The target is a C6 domain-containing protein from Strongyloidea, possibly a single domain of it.

Target sequence: MSTLILLLSFLVYSVNTLPPKGCTSCLMVPVERHPHSGGFEVQKVIDAKGCFTQRLKCRGNKPNADTFVQFNQGSSGFLAHGEQEVKLECTNDGQWQFAHSGSESITVESMACLST

Starting minibinder sequence: SDPPLEKLLDNAPEFEEQLKYTKNGKVFVKVALIVLSLIDQSKDPELKAKYEEIRKKRMSTKELKKEMPKVYKIVMRKRKEYIFRKQQ

The two are predicted to dock like this:
């Protein structure tokens, strides 16, 4: 009884609250290659809201190396000690966004993974 | 003895390449990794200590400017000098 009611409520709620999914229209963000690029892995997955996400894992070339992720051909960048991961979220407008706590979101058009 | 960071940068061809080809406001982001990699070779103990402190967490280049303003000032001075030299 309650399981069926929950399923029906979920279906109705999902149909009524979900906009048309522009957030599944993002094309893969290109990752630029550089002479000092670190090892990197890129994955595109669907989040709990049904929107595309893209993850970049950026690894150092040596133990204890720093990593540096650049966005938009050097418009912004993020330094970390050791491996770092960045997560992009596809917006309803079909744009990749990166959120860094305490900062405004960045629209990402390209990435690079660098290492010391 | 060990040179100051500014002298190491004068002898870093990859740093000069970025000054030469980097446009409008991107220079610090483009050179950050190069500059930080030279800190350990410098005789700037304040910079060494500060860098060891801040590298324990992920940091944007905007935050890095705030935490290490001397590094940012050195980079921007070197860029201004490069632009002036090219006009001569």
């Amino acid at each position: 009884m309650s399981t069926l009611i929950l399923l029906l409520s979920f279906l109705v709620y999902s149909v009524n609250t979900l906009p048309p999914k522009g957030c599944t229209s993002c094309l893969m963000v290109p990752v630029e290659r550089h002479p000092h690029s670190g090892g990197f892995e890129v994955q595109k997955v669907i989040d709990a809201k049904g929107c595309f996400t893209q993850r970049l894992k950026c690894r150092g070339n040596k133990p204890n190396a720093d990593t540096f992720v650049q966005f938009n051909q050097g418009s912004s960048g993020f330094l970390a000690h050791g491996e770092q991961e960045v997560k992009l979220e596809c917006t309803n407008d079909g744009q990749w966004q990166f959120a860094h706590s305490g900062s405004e979101s960045i629209t990402v058009e390209s990435m690079a993974c660098l290492s010391t | 003895s060990d040179p100051p960071l500014e002298k190491l940068l004068d002898n870093a061809p990859e740093f000069e390449e970025q000054l030469k080809y980097t446009k409008n406001g991107k220079v610090f982001v483009k050179v950050a990794l190069i500059v930080l990699s030279l800190i350990d070779q410098s005789k700037d103990p304040e910079l060494k200590a500060k860098y060891e402190e801040i590298r324990k967490k992920r940091m944007s280049t905007k935050e890095l400017k705030k935490e290490m303003p001397k590094v940012y000032k050195i980079v921007m001075r070197k860029r201004k000098e490069y632009i002036f030299r090219k006009q001569q």

All structures and changes in binding described here are computed predictions, not laboratory measurements.

## Round 1: position 61

Relative to the starting design, would swapping T to M at position 61 of the binder be expected to raise or lower binding?

Result: Lower it, most likely. In helix 4, the binder's T61 rests against target F68 and forms a backbone-to-backbone hydrogen bond with target G77. With methionine, the binder cannot be placed reliably. The longer side chain may crowd a spot where the backbones need to approach closely. T61 stays.

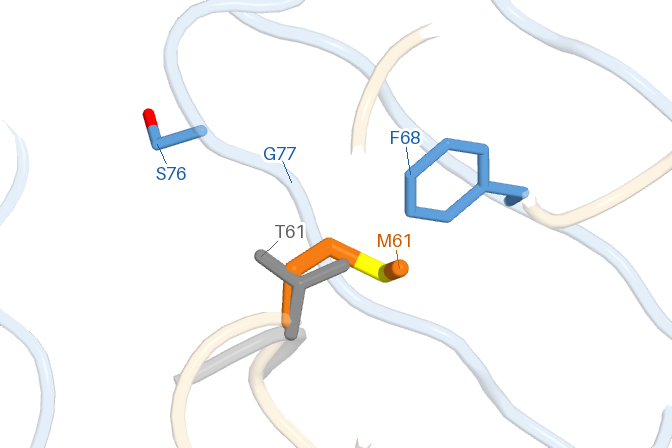
T to M at position 61, with the old side chain in gray, the new one in orange, and target F68, S76 and G77 in blue. Throughout, dashed lines are the polar contacts of just the one model drawn; the text counts only contacts that most of the models share.

## Round 2: position 63

Is E to N at position 63 predicted to be favourable or unfavourable for binding?

Result: Unfavourable. The binder's E63, in helix 4, hydrogen-bonds to target H100, and the asparagine variant has no dependable bound structure. Being shorter and uncharged, asparagine may be a poorer partner for that histidine. E63 stays.

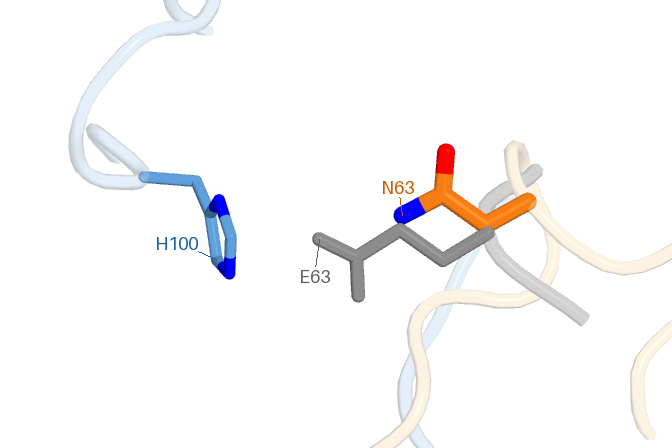
E to N at position 63, shown with target H100.

## Round 3: position 26

What does K to T at position 26 do to predicted affinity for the target?

Result: Raises it. In helix 2, the binder's K26 lies against target G74 and S75, whereas T26 hydrogen-bonds to target Q70 and the backbone of target Q73. The binder also shifts. Its K30 meets target H34 and gives up a hydrogen bond to the target Q73 backbone, its L33 reaches target D66, and its V29 leaves target G74 and S76.

Threonine's short, hydroxyl-bearing side chain plausibly suits this polar patch, though the shift may contribute too. The swap is carried forward.

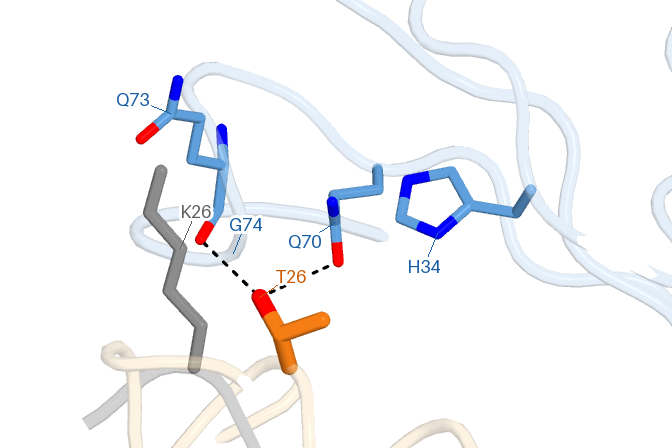
K to T at position 26, with the old binder laid onto the new pose beside target H34, Q70, Q73 and G74.

## Round 4: position 72

Relative to the best design so far, would Y to M at position 72 be expected to raise or lower binding?

Result: Raise it, most likely, and by a lot. Neither residue at this helix 4 position keeps a steady hold on the target, so direct contacts do not explain the gain. Elsewhere, binder T26, Y51 and L64 gain packing against target H34, D66 and F68 respectively, while binder L36 parts from target L79. Replacing a rigid ring with a flexible chain may let the binder's helices settle differently. M72 is kept alongside T26.

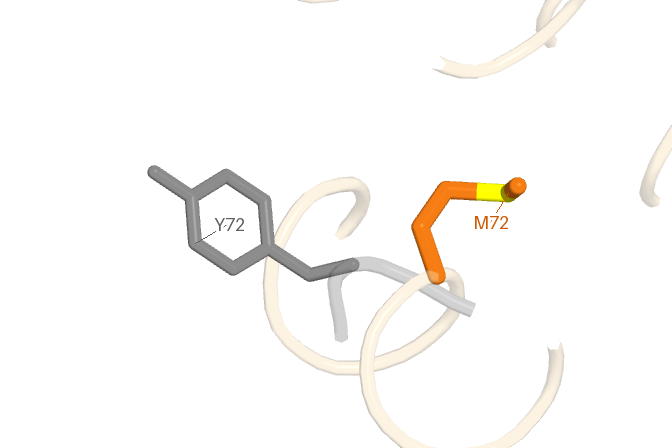
Y to M at position 72, with the old binder laid onto the new pose and no target residue near enough to draw.

## Round 5: position 58

Is R to A at position 58 favourable or unfavourable for modelled binding?

Result: Strongly unfavourable. From a binder loop, R58 leans on target F78 and hydrogen-bonds to target Q84. Alanine does neither and only grazes target L79. Binder L33 also loses target D66, and binder R55 loses its hydrogen bond to target H81. A methyl group seems too small to stand in for arginine here. R58 stays.

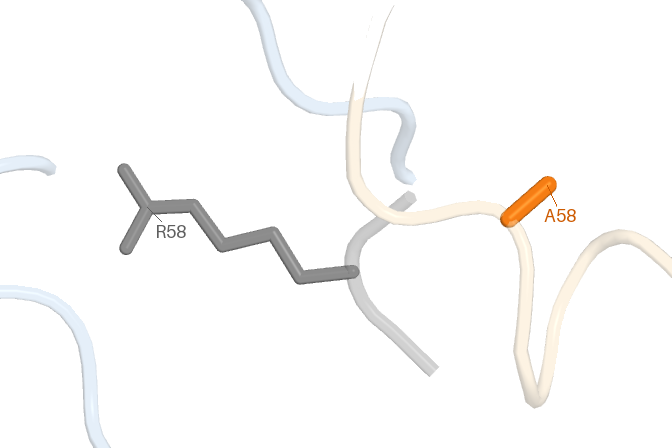
R to A at position 58, with the old binder laid onto the new pose and no target residue close enough to show.

## Round 6: position 64

What is L to E at position 64 expected to do to affinity?

Result: Reduce it sharply. The binder's L64, in helix 4, sits against the ring of target F68. Glutamate contacts target L79 instead, and binder T26 loses its contact with target H34. Target F68 and L79 are both nonpolar, so a carboxylate here probably sheds water without finding a polar partner in return. L64 stays.

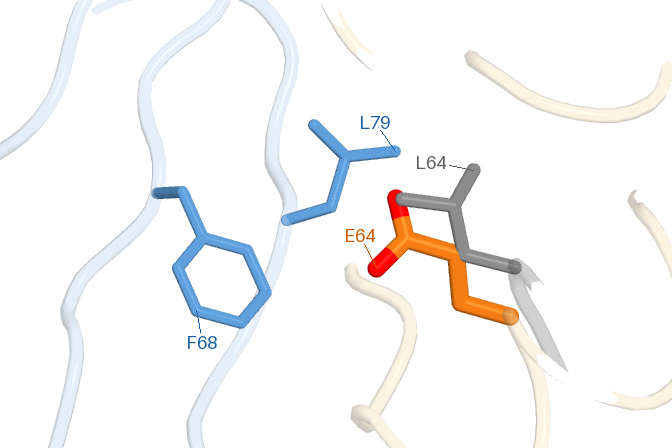
L to E at position 64, shown with target F68 and L79.

## Round 7: position 59

Would M to V at position 59 be expected to raise or lower binding, compared with the best design so far?

Result: Neither; it would likely leave binding about the same. This binder loop residue hydrogen-bonds to target L79, backbone to backbone. Valine keeps the bond and adds some packing against the same residue, to no clear benefit. The main chain appears to do the work. M59 stays.

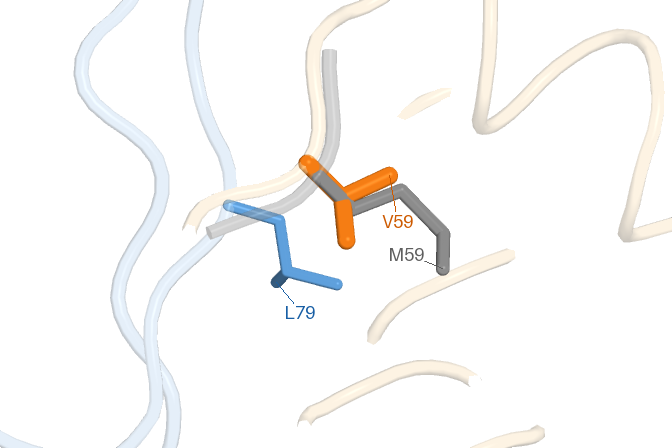
M to V at position 59, shown with target L79.

## Round 8: position 33

Is L to R at position 33 predicted to be favourable or unfavourable for binding?

Result: Very unfavourable. In helix 2, the binder's L33 nestles among target D66, L114, S115 and T116. Arginine could in principle pair with the aspartate, but no trustworthy bound arrangement emerges. A long, charged side chain may simply not fit the space leucine fills. L33 stays.

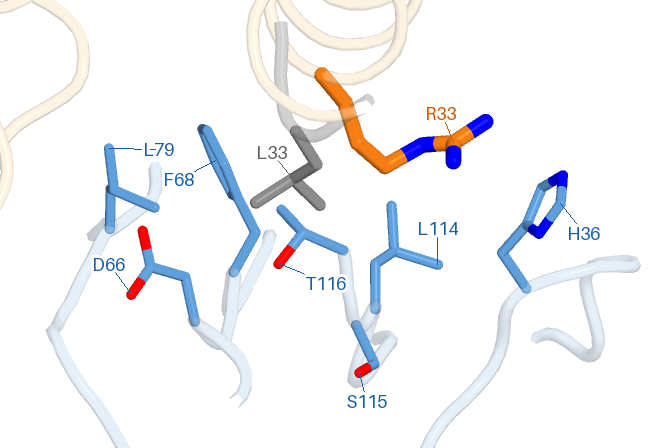
L to R at position 33, with target residues including D66, L114, S115 and T116.

## Round 9: position 33

What does L to Y at position 33 do to computed affinity?

Result: Reduces it greatly. The tyrosine variant's placement is uncertain, so it is unclear what becomes of leucine's contacts with target D66, L114, S115 and T116. Tyrosine is uncharged but, like arginine, is larger than leucine and polar at its tip. This suggests a site suited to a medium-sized nonpolar residue. The swap is dropped.

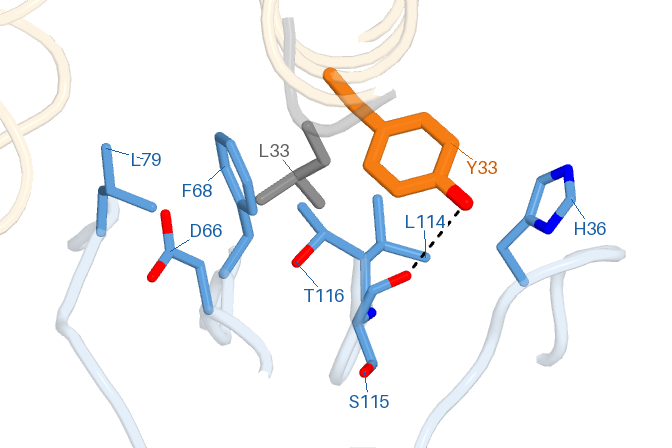
L to Y at position 33, with target residues including D66, F68, L114 and T116.

## Round 10: position 58

Relative to the best design so far, would R to K at position 58 be expected to raise or lower binding?

Result: Neither; binding would likely stay much as it is. Lysine preserves the loop's contact with target F78. It lies against target Q84 instead of hydrogen-bonding to it, and bonds to the backbone of target E85. Both side chains offer a long stalk with a positive, hydrogen-donating tip, which probably explains the tie. R58 stays.

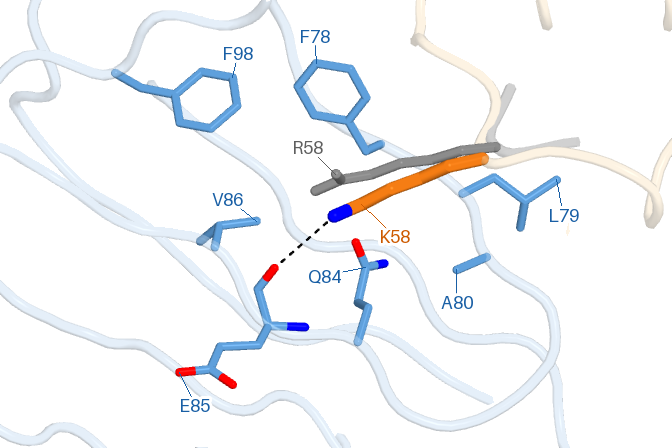
R to K at position 58, with target residues including F78, Q84 and E85.

## Round 11: position 58

Is R to M at position 58 favourable or unfavourable for predicted binding?

Result: Unfavourable, by a wide margin. Arginine engages target F78 and Q84, whereas methionine leaves the binder with no reliable position on the target. Methionine is fairly long but has neither a charge nor a side-chain hydrogen-bond donor, so length alone appears insufficient. The swap is dropped.

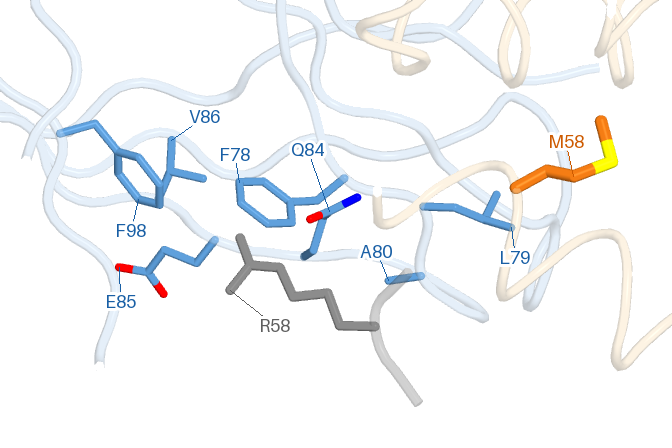
R to M at position 58, with the variant laid onto the earlier design's pose near target F78, Q84 and E85.

## Round 12: position 57

What does K to V at position 57 do to modelled affinity?

Result: Leaves it essentially alone. At this binder loop position, lysine and valine both merely brush target L79. So marginal a contact probably explains why losing a positive charge matters little here, although it is next door to binder R58. K57 stays.

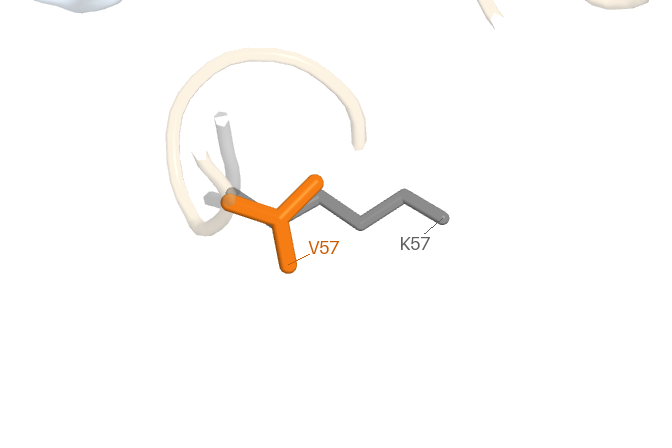
K to V at position 57, with no target residue near enough to draw.

## Round 13: position 58

Would R to T at position 58 be expected to raise or lower binding against the best design so far?

Result: Lower it, most likely, and steeply. Threonine still touches target F78 but lacks the hydrogen bond to target Q84. Packing is also lost between binder Y51 and target D66, and between binder S60 and target F78. Taken with alanine, lysine and methionine, this suggests that the position needs both reach and a positive tip. R58 stays.

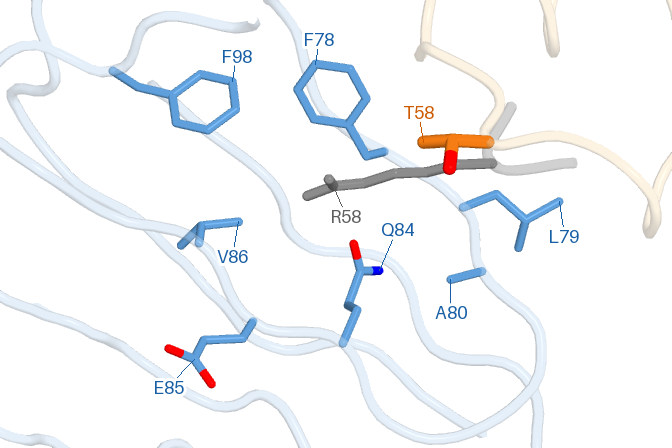
R to T at position 58, with target residues including F78, A80 and Q84.

## Round 14: position 26

Is T to V at position 26 expected to be favourable or unfavourable for binding?

Result: Unfavourable. Valine has nearly threonine's shape, with a methyl in place of the hydroxyl. It keeps the helix 2 contact with target H34 but cannot hydrogen-bond to target Q70. This close comparison points to the hydroxyl as an important part of threonine's value. T26 stays.

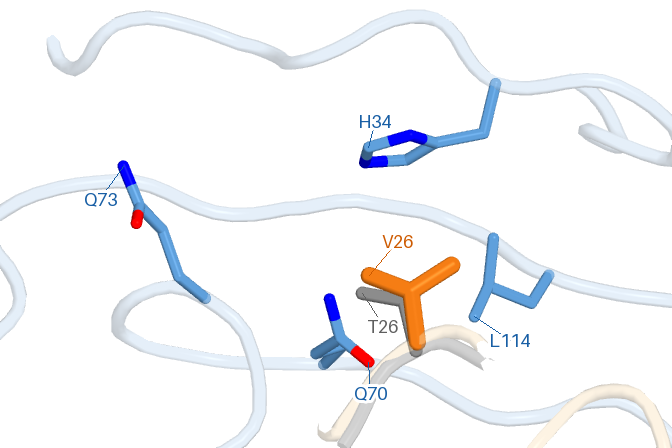
T to V at position 26, shown with target H34, Q70, Q73 and L114.

## Round 15: position 30

What does K to I at position 30 do to predicted affinity?

Result: Raises it. The binder's K30, in helix 2, only skims target H34, P35 and L114. Isoleucine settles against target H36, although binder L33 loses touch with target S115. A branched nonpolar side chain probably offers the histidine ring a firmer surface than a mobile lysine does. I30 is carried forward with T26 and M72.

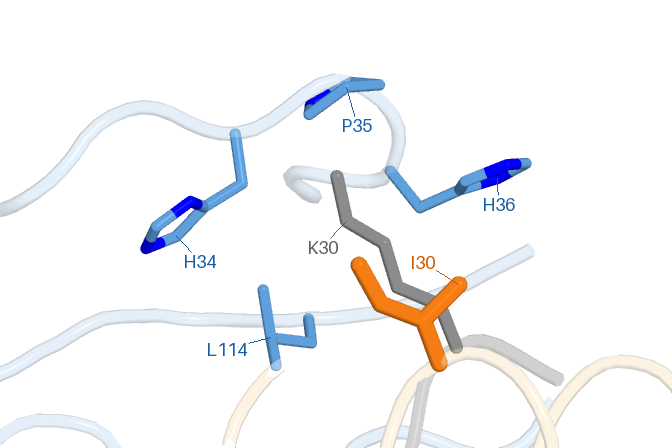
K to I at position 30, shown with target H34, P35, H36 and L114.

## Round 16: position 59

Relative to the best design so far, would M to L at position 59 be expected to raise or lower binding?

Result: Neither; it would likely make little difference. Leucine, like methionine and valine, maintains the loop's main-chain hydrogen bond with target L79. That fits a contact that depends little on which of these nonpolar side chains is attached. M59 stays.

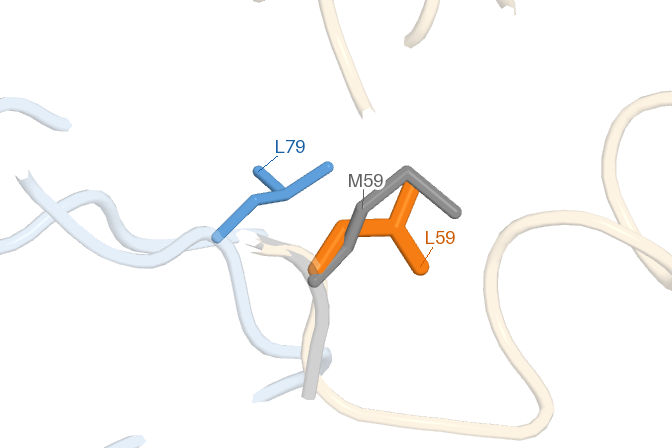
M to L at position 59, shown with target L79.

## Round 17: position 31

Is V to T at position 31 favourable or unfavourable for computed binding?

Result: Neither; it looks neutral. Although this position is in binder helix 2, neither residue makes lasting contact with the target. Consecutive residues in a helix point in different directions, so this one can plausibly accept a hydroxyl while binder I30 faces the target. V31 stays.

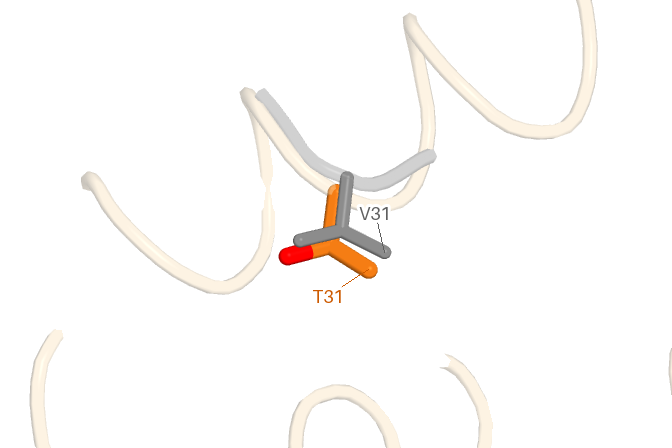
V to T at position 31, with no target residue close enough to show.

## Round 18: position 7

What is K to I at position 7 predicted to do to affinity?

Result: Leave it about where it is. This position lies in binder helix 1, where neither side chain consistently meets the target. The same swap helps at position 30, presumably because isoleucine there has a target surface to rest on. K7 stays.

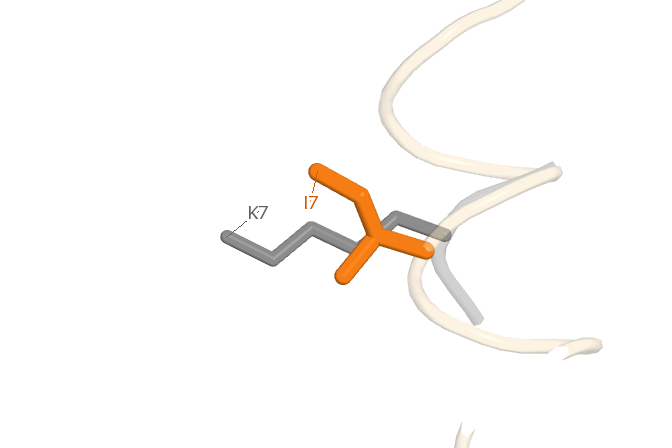
K to I at position 7, with no target residue near enough to draw.

## The best design overall

The best design comes from round 15 and carries K to T at position 26, K to I at position 30 and Y to M at position 72. It is predicted to bind far better than the starting design, and its interface is modelled with confidence.

Final sequence: SDPPLEKLLDNAPEFEEQLKYTKNGTVFVIVALIVLSLIDQSKDPELKAKYEEIRKKRMSTKELKKEMPKVMKIVMRKRKEYIFRKQQ

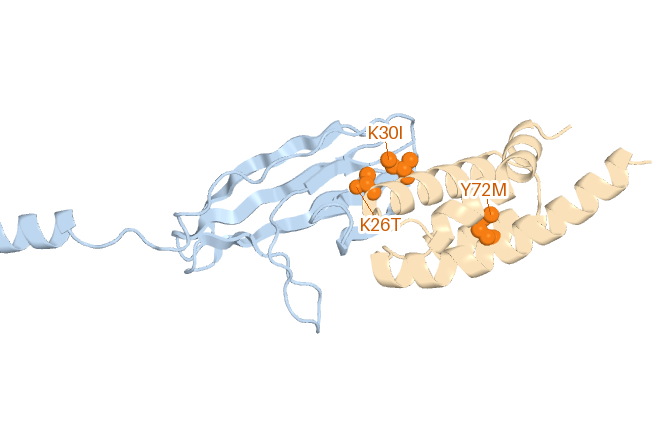
The whole final complex, with the target in pale blue, the binder in pale orange and the side chains that differ from the start as orange spheres.

## What this target wants from a binder

On binder helix 2, the predictions favour a small hydroxyl-bearing residue at position 26, where threonine bonds to target Q70 and touches target H34. They favour aliphatic side chains further along, with I30 against target H36 and L33 against target D66 and L114.

In the binder loop, they favour a long, positive side chain at position 58, either arginine or lysine, beside target F78. Arginine's hydrogen bond to target Q84 is absent from the final model, so that particular bond may not be essential. Position 59 bonds to target L79 through its backbone and accepts methionine, valine or leucine.

On binder helix 4, they favour compact T61 bonded to the target G77 backbone, glutamate at position 63, and nonpolar L64 against target F68. Methionine is strongly preferred to tyrosine at position 72, apparently for indirect reasons. The final interface also pairs binder V29 with target F68 and L114, binder Y51 with target D66, binder R55 with target H81 and binder S60 with target F78, though no swap tests these positions.

The predictions argue most strongly against large, polar-tipped residues at binder position 33, short or uncharged ones at 58, and glutamate at 64. They also disfavour lysine or valine at 26, lysine at 30, methionine at 61 and asparagine at 63.